# Tracing mutations in a minibinder for Cmr5

Our target is Cmr5, a bacterial protein associated with the CRISPR type III-B/RAMP module.

Target sequence: MNKQTIAQRRAKHALERIQQHQKDGENTYGNYVGYVEALPATIIMNGLGQACATLLSKAENNLNNPHGLLYADLQSWLCRNDPMAPYPKADDLMQAIISNDQKRYLHAQAEALAYLVWLKKFACAFLERGTDQ

Starting minibinder: SLTPDQKEMVEMYEDDEDYLGVLMYLLTIARYNGLTEEFKKKLAQIAKDIPDERPGLEEIIEAIES

All structures and binding effects here are computed rather than measured, so experiments might show something different.

## Step 1: Met24Asp and Tyr25Arg

We begin on the binder's second helix with Met24Asp and Tyr25Arg. Met24 rests on target Ala110, Leu113 and Ala114, and Tyr25 on target Leu106 and Ala110. The pair makes for a far worse predicted binder, so the starting design remains our template, the best so far. The variant cannot be placed reliably, probably because charges suit this nonpolar surface poorly.

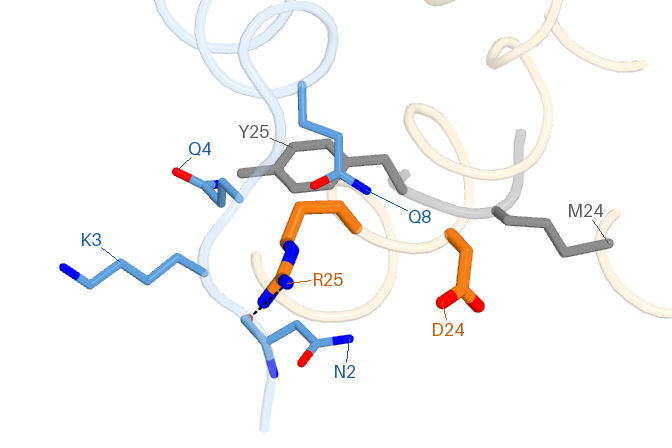
Met24Asp and Tyr25Arg, with the old binder overlaid on the new pose, old side chains gray, new ones orange, and target Asn2, Lys3, Gln4 and Gln8 blue. The close-ups each come from a single predicted structure, whose polar contacts are dashed; some don't hold up in repeat predictions, and the text doesn't count them.

## Step 2: Leu20Gln and Thr28Ala

Here we examine Leu20Gln and Thr28Ala, on the same helix. Leu20 touches target Ala114 and Val117, while Thr28 meets target Leu106 and Gln109. Predicted binding is greatly diminished. Both replacements keep those neighbors, but binder Asp5 and Glu8 lose their salt bridges to target Lys103. A polar glutamine, a smaller alanine or both may seat the helix less well.

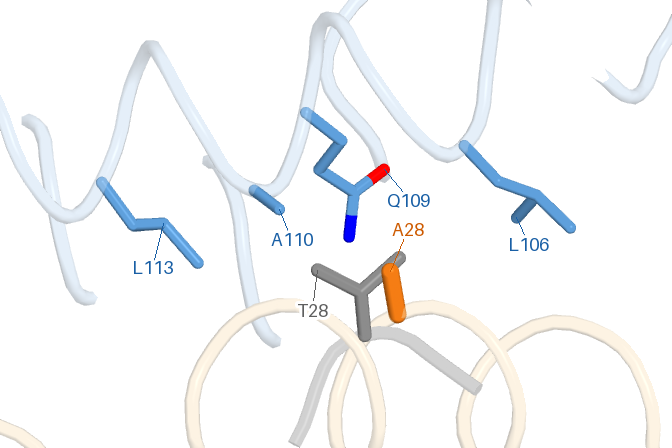
Thr28Ala beside target Leu106, Gln109, Ala110 and Leu113.

## Step 3: Phe39Ile and Ala63Met

Next come Phe39Ile in helix 3 and Ala63Met in helix 4, where neither original residue holds a steady target contact. Computed affinity improves, and both mutations enter the template. Met63 reaches target Met45, while Ile39 stays off the interface. That added nonpolar contact is a plausible cause, though we cannot separate the two mutations.

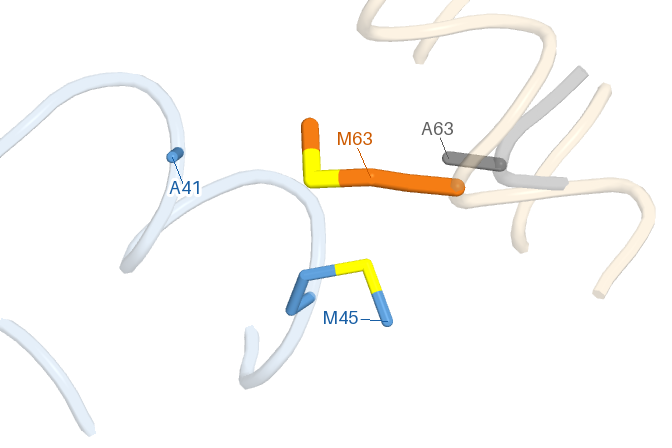
Ala63Met with target Ala41 and Met45.

## Step 4: Glu53Asp and Met63Glu

In helix 4, Glu53Asp shortens a residue salt-bridged to target Lys121, and Met63Glu replaces the one against target Met45. Per the model, they probably impair recognition, so the template stays. Asp53 keeps the bridge, but Glu63 has no lasting contact, suggesting that a carboxylate is unwelcome beside the target's methionine.

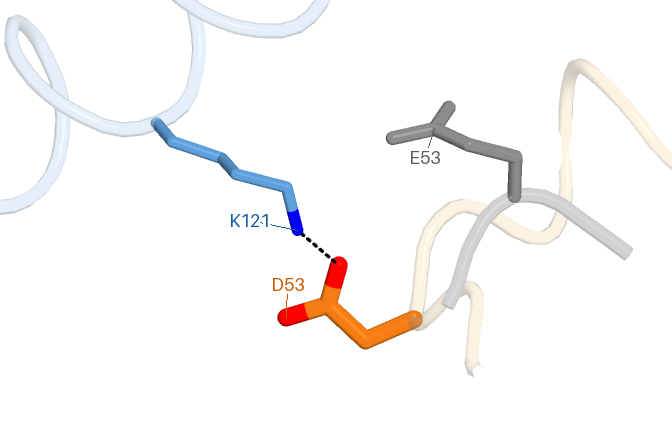
Glu53Asp and target Lys121, with the old binder overlaid on the new pose.

## Step 5: Met63Gln

Now Met63Gln alone changes that neighbor of target Met45. With this mutation, the template is expected to be roughly matched, and we keep methionine. Gln63 only grazes target Ala41 and Met45, so the position seems to tolerate a neutral polar side chain even without close packing.

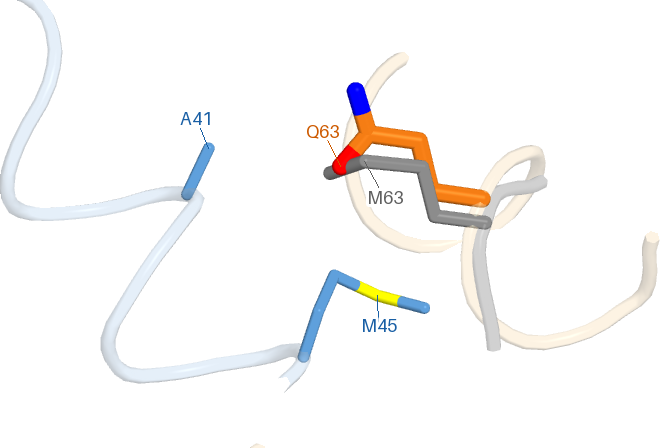
Met63Gln near target Ala41 and Met45.

## Step 6: Met24Val

Met24Val takes us back to the helix 2 residue covering target Ala110, Leu113 and Ala114. Following this mutation, the target is predicted to be bound worse than by the template. Valine touches the same residues, but being short and branched, it may fill the space less well and favor the helix less.

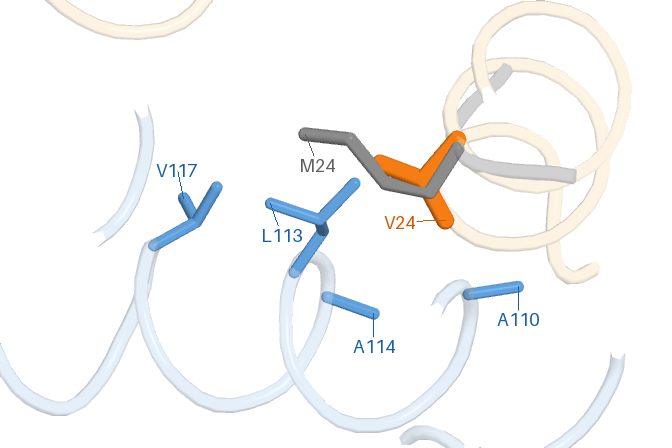
Met24Val facing target Ala110, Leu113, Ala114 and Val117.

## Step 7: Ile60Ser

Ile60Ser alters a helix 4 residue lying against target Ile44. It makes for a better predicted binder and joins the template. Ser60 scarcely reaches Ile44, but binder Met63 now contacts target Ala41 and Ile44 as well as Met45. Perhaps the smaller residue lets the methionine settle closer.

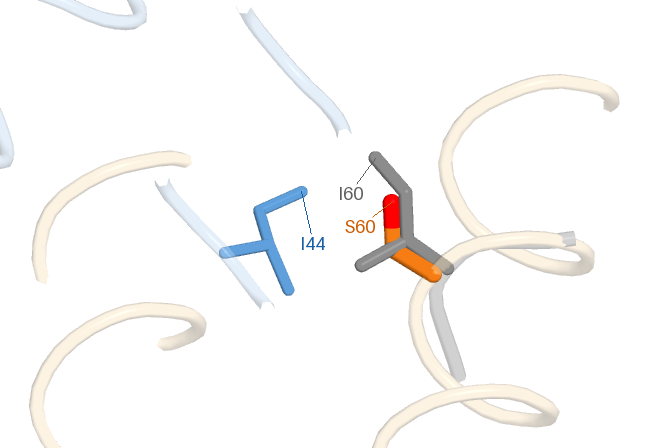
Ile60Ser next to target Ile44.

## Step 8: Ala44Lys

Consider Ala44Lys, at the binder's own position 44, in helix 3 and without a stable target contact. Modelled binding is essentially unaffected, and the template is unchanged. Lysine finds no partner on the target either, which probably explains the indifference.

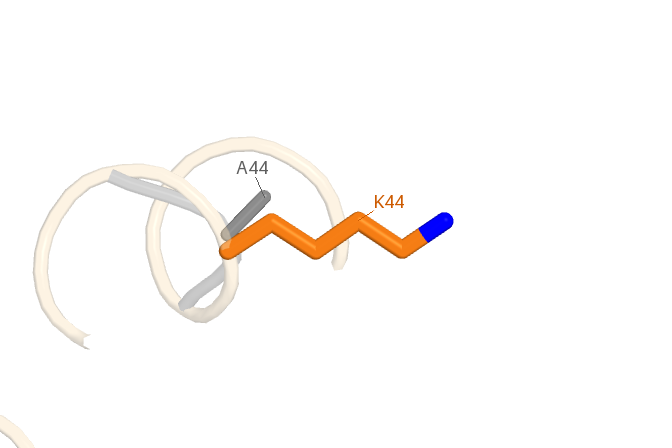
Ala44Lys, with no target residue near enough to draw.

## Step 9: Glu8Phe

In helix 1, Glu8Phe replaces a salt-bridge partner of target Lys103. The variant's computed affinity is on par with the template's, and we retain glutamate. Phe8 makes no persistent contact. This bridge looks dispensable, possibly because binder Asp5 also pairs with that lysine.

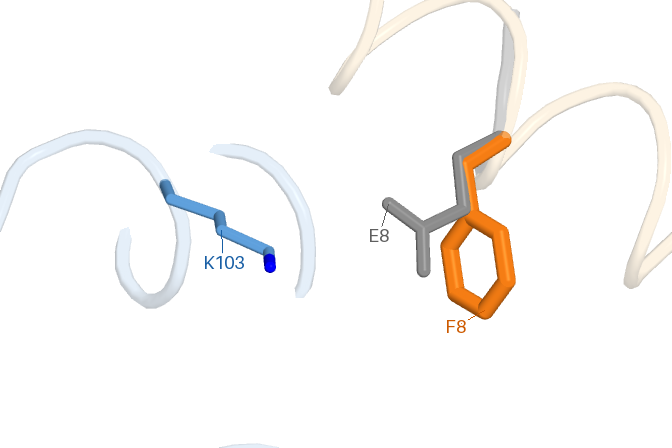
Glu8Phe alongside target Lys103.

## Step 10: Asp5Asn and Glu53Lys

Now take Asp5Asn and Glu53Lys. Asp5, in helix 1, pairs with target Lys103; Glu53 pairs with target Lys121 and leans on Val117. Per the model, recognition is probably severely impaired. Asn5 merely brushes Lys103, and Lys53 loses steady contact. Removing both bridges while putting a positive charge near Lys121 is the likely cost, though each mutation's share is unknown.

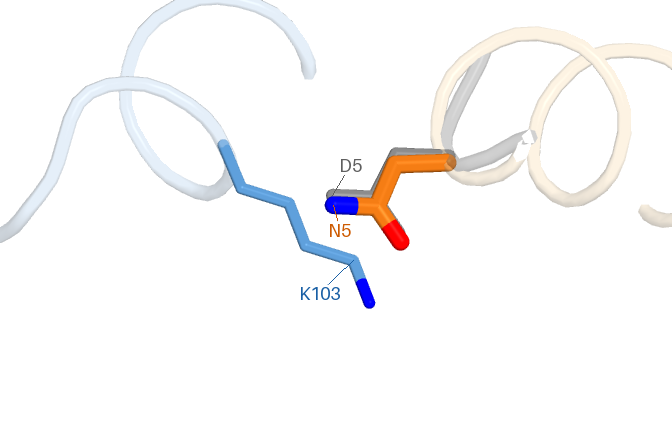
Asp5Asn with target Lys103.

## Step 11: Asp18Ala

Asp18Ala changes a loop residue that touches target Ala7, forms a salt bridge with Arg10 and sits near the like-charged Glu111. If we make this mutation, the template is expected to remain by far the better binder. Ala18 only skims target Ile6 and Ala7. Binder Asp16 gains contacts with target Thr5 and Ile6, apparently too little to replace the bridge.

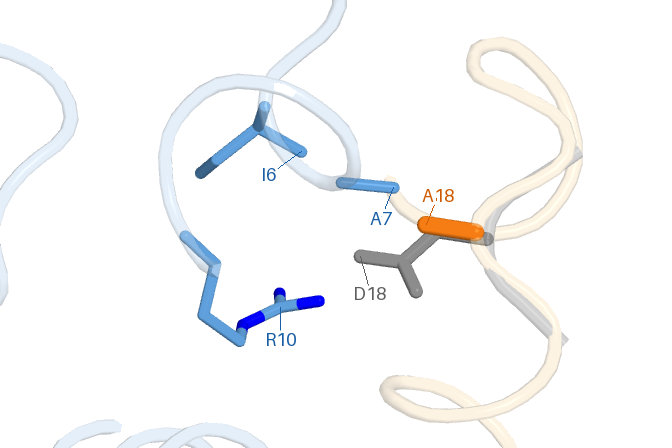
Asp18Ala near target Ile6, Ala7 and Arg10.

## Step 12: Met12Leu and Met63Leu

Met12Leu and Met63Leu come together. Met12, in helix 1, touches target Met84 and His107, while Met63 covers target Ala41, Ile44 and Met45. Afterward, the target is predicted to be bound about as well as by the template, which we keep. Leu12 disengages, and Leu63 retains Ala41 and Met45, suggesting the lost contacts matter little.

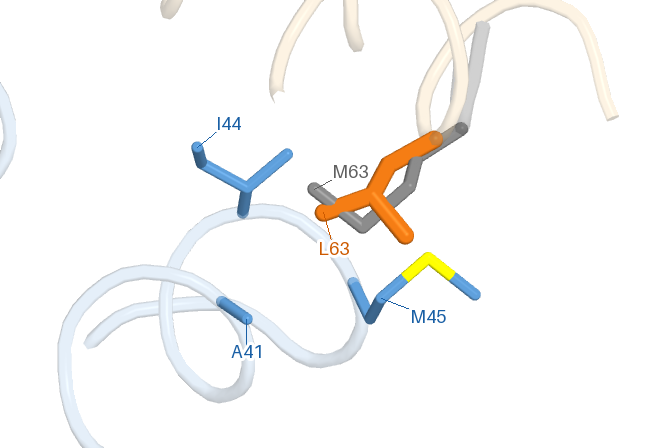
Met63Leu beside target Ala41, Ile44 and Met45.

## Step 13: Asp18Glu and Tyr25Met

Asp18Glu lengthens the partner of target Arg10, and Tyr25Met replaces the ring on target Leu106 and Ala110. They make for a predicted binder of much the same strength, and neither is carried forward. Glu18 keeps the bridge and Met25 the packing, while some contacts shift elsewhere. Preserving charge at one site and nonpolar bulk at the other seems sufficient.

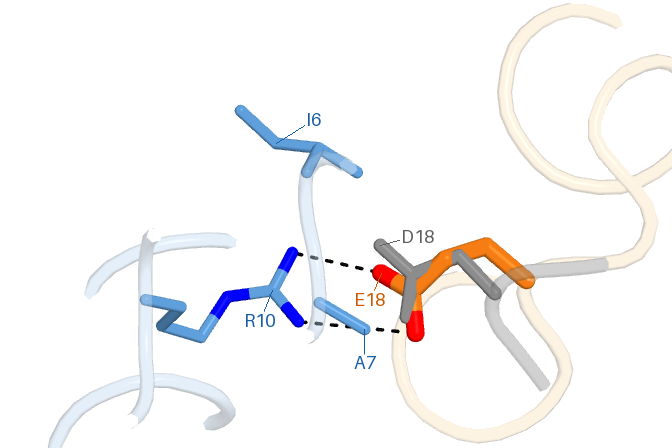
Asp18Glu with target Ile6, Ala7 and Arg10.

## Step 14: Leu20Gln

Here we examine Leu20Gln alone, at the leucine over target Ala114 and Val117. Predicted binding is diminished. Gln20 keeps Ala114 but loses Val117, and binder Glu53 loses its bridge to target Lys121. An amide probably matches this greasy patch less well than leucine does.

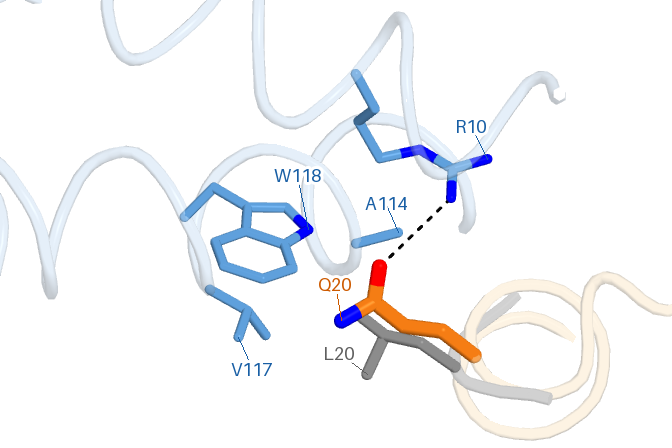
Leu20Gln among target Arg10, Ala114, Val117 and Trp118.

## Step 15: Tyr13Asn and Tyr32Trp

Next are Tyr13Asn in helix 1 and Tyr32Trp in helix 2. Tyr13 lies against target Glu111 and hydrogen-bonds to it, while Tyr32 touches target Leu106. Computed affinity declines relative to the template. Asn13 holds no contact, and Trp32 moves onto target Gly47. Asparagine may be too short to reach Glu111, but the tryptophan could also contribute.

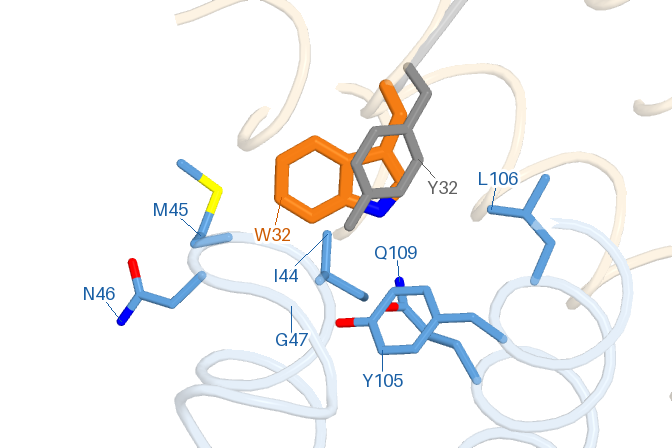
Tyr32Trp with target residues including Gly47, Tyr105, Leu106 and Gln109.

## Step 16: Asp18Ile and Tyr32Met

Asp18Ile and Tyr32Met change the partners of target Arg10 and Leu106, respectively. The model suggests they greatly impair recognition. With no trustworthy placement, we cannot read new contacts. Losing the acid at position 18 would fit the alanine result, though Met32 is not tested separately.

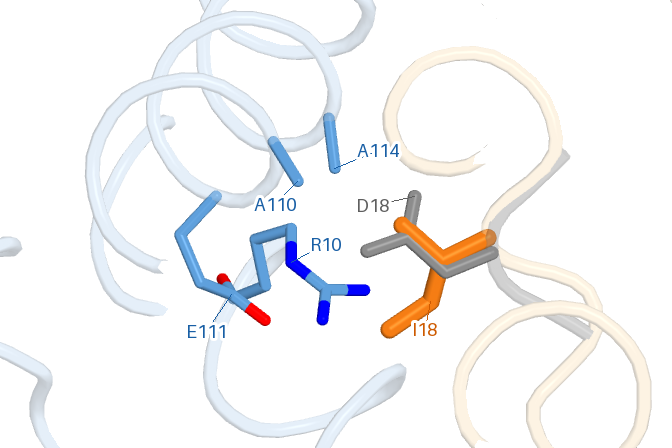
Asp18Ile and target Arg10, Ala110, Glu111 and Ala114, with the old binder overlaid on the new pose.

## Step 17: Leu23Phe and Tyr32Ile

Leu23Phe and Tyr32Ile both lie in helix 2, where Leu23 has no regular target contact and Tyr32 meets target Leu106. With these mutations, the template is expected to be far outperformed, so we adopt both. Phe23 stays off the target, and Ile32 hardly touches Leu106. However, binder Leu27, Ile29 and Arg31 gain packing against target Ile44, Leu106 and Met45, respectively. The helix may sit more snugly, but neither mutation's own contacts explain the gain.

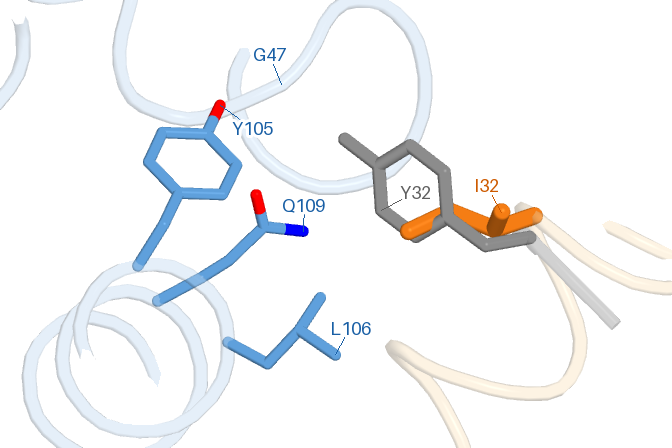
Tyr32Ile near target Gly47, Tyr105, Leu106 and Gln109.

## Step 18: Thr28Phe and Ile64Met

Thr28Phe enlarges the residue on target Leu106 and Gln109, while Ile64Met changes a helix 4 residue in glancing contact with target Ile44 and Met45. Following these mutations, the target is predicted to be bound far worse. Phe28 contacts target Ile43, Ile44, Gln109 and Leu113, and Met64 rests on Ile44, but binder Ile29 leaves target Leu106. The ring may crowd the interface, although its effect is not isolated.

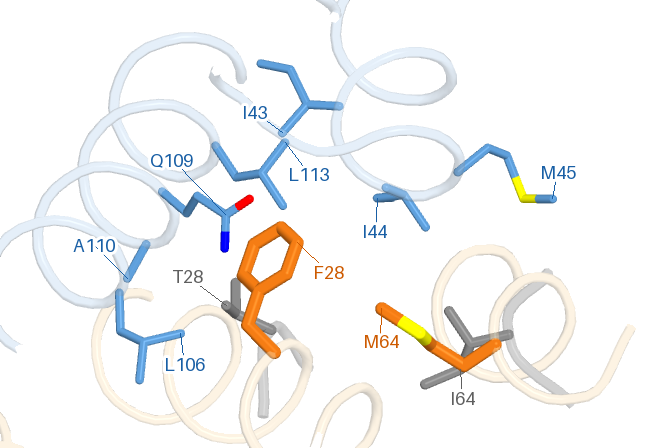
Thr28Phe and Ile64Met with target residues including Ile43, Ile44, Met45, Gln109 and Leu113.

## The resulting design and what Cmr5 wants

Our best design comes from step 17. It carries Leu23Phe, Tyr32Ile, Phe39Ile, Ile60Ser and Ala63Met, and is predicted to bind far better than the start.

Final sequence: SLTPDQKEMVEMYEDDEDYLGVFMYLLTIARINGLTEEIKKKLAQIAKDIPDERPGLEESIEMIES

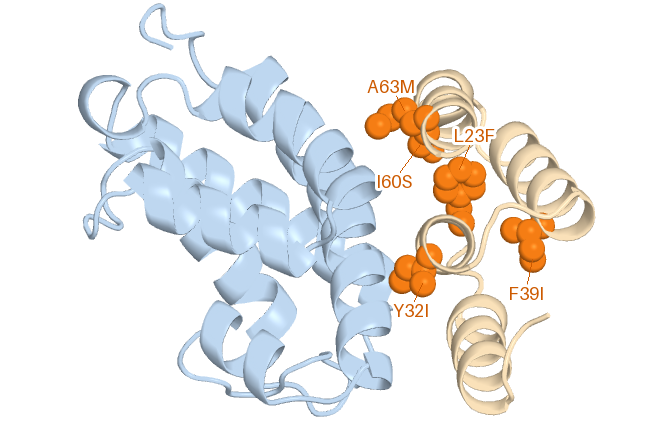
The whole final complex, with the target pale blue, the binder pale orange and side chains that differ from the start as orange spheres.

So what do the predictions favor? At the center, they favor a largely nonpolar helix 2 against the target helix running through Leu106 and Val117. That means leucine at binder position 20, methionine at 24, tyrosine or methionine at 25 and a compact threonine at 28, supported by Leu27, Ile29 and Arg31. Beside target Ile44 and Met45, they favor a small serine at binder position 60 and a longer, uncharged residue at 63. Phe23 and Ile32 are favored as a pair, despite little direct contact.

Around that center, the predictions favor an acid at binder position 18 for target Arg10. With less certainty, since the evidence comes from paired mutations, they favor binder Asp5 for target Lys103, an acid at 53 for target Lys121, and Tyr13 for target Glu111. Binder positions 8, 12 and 44 look more forgiving.

They argue against charges at binder positions 24 and 25, glutamine at 20, valine at 24 and removing the acid at 18, and they cast doubt on a large ring at 28 or an acid at 63.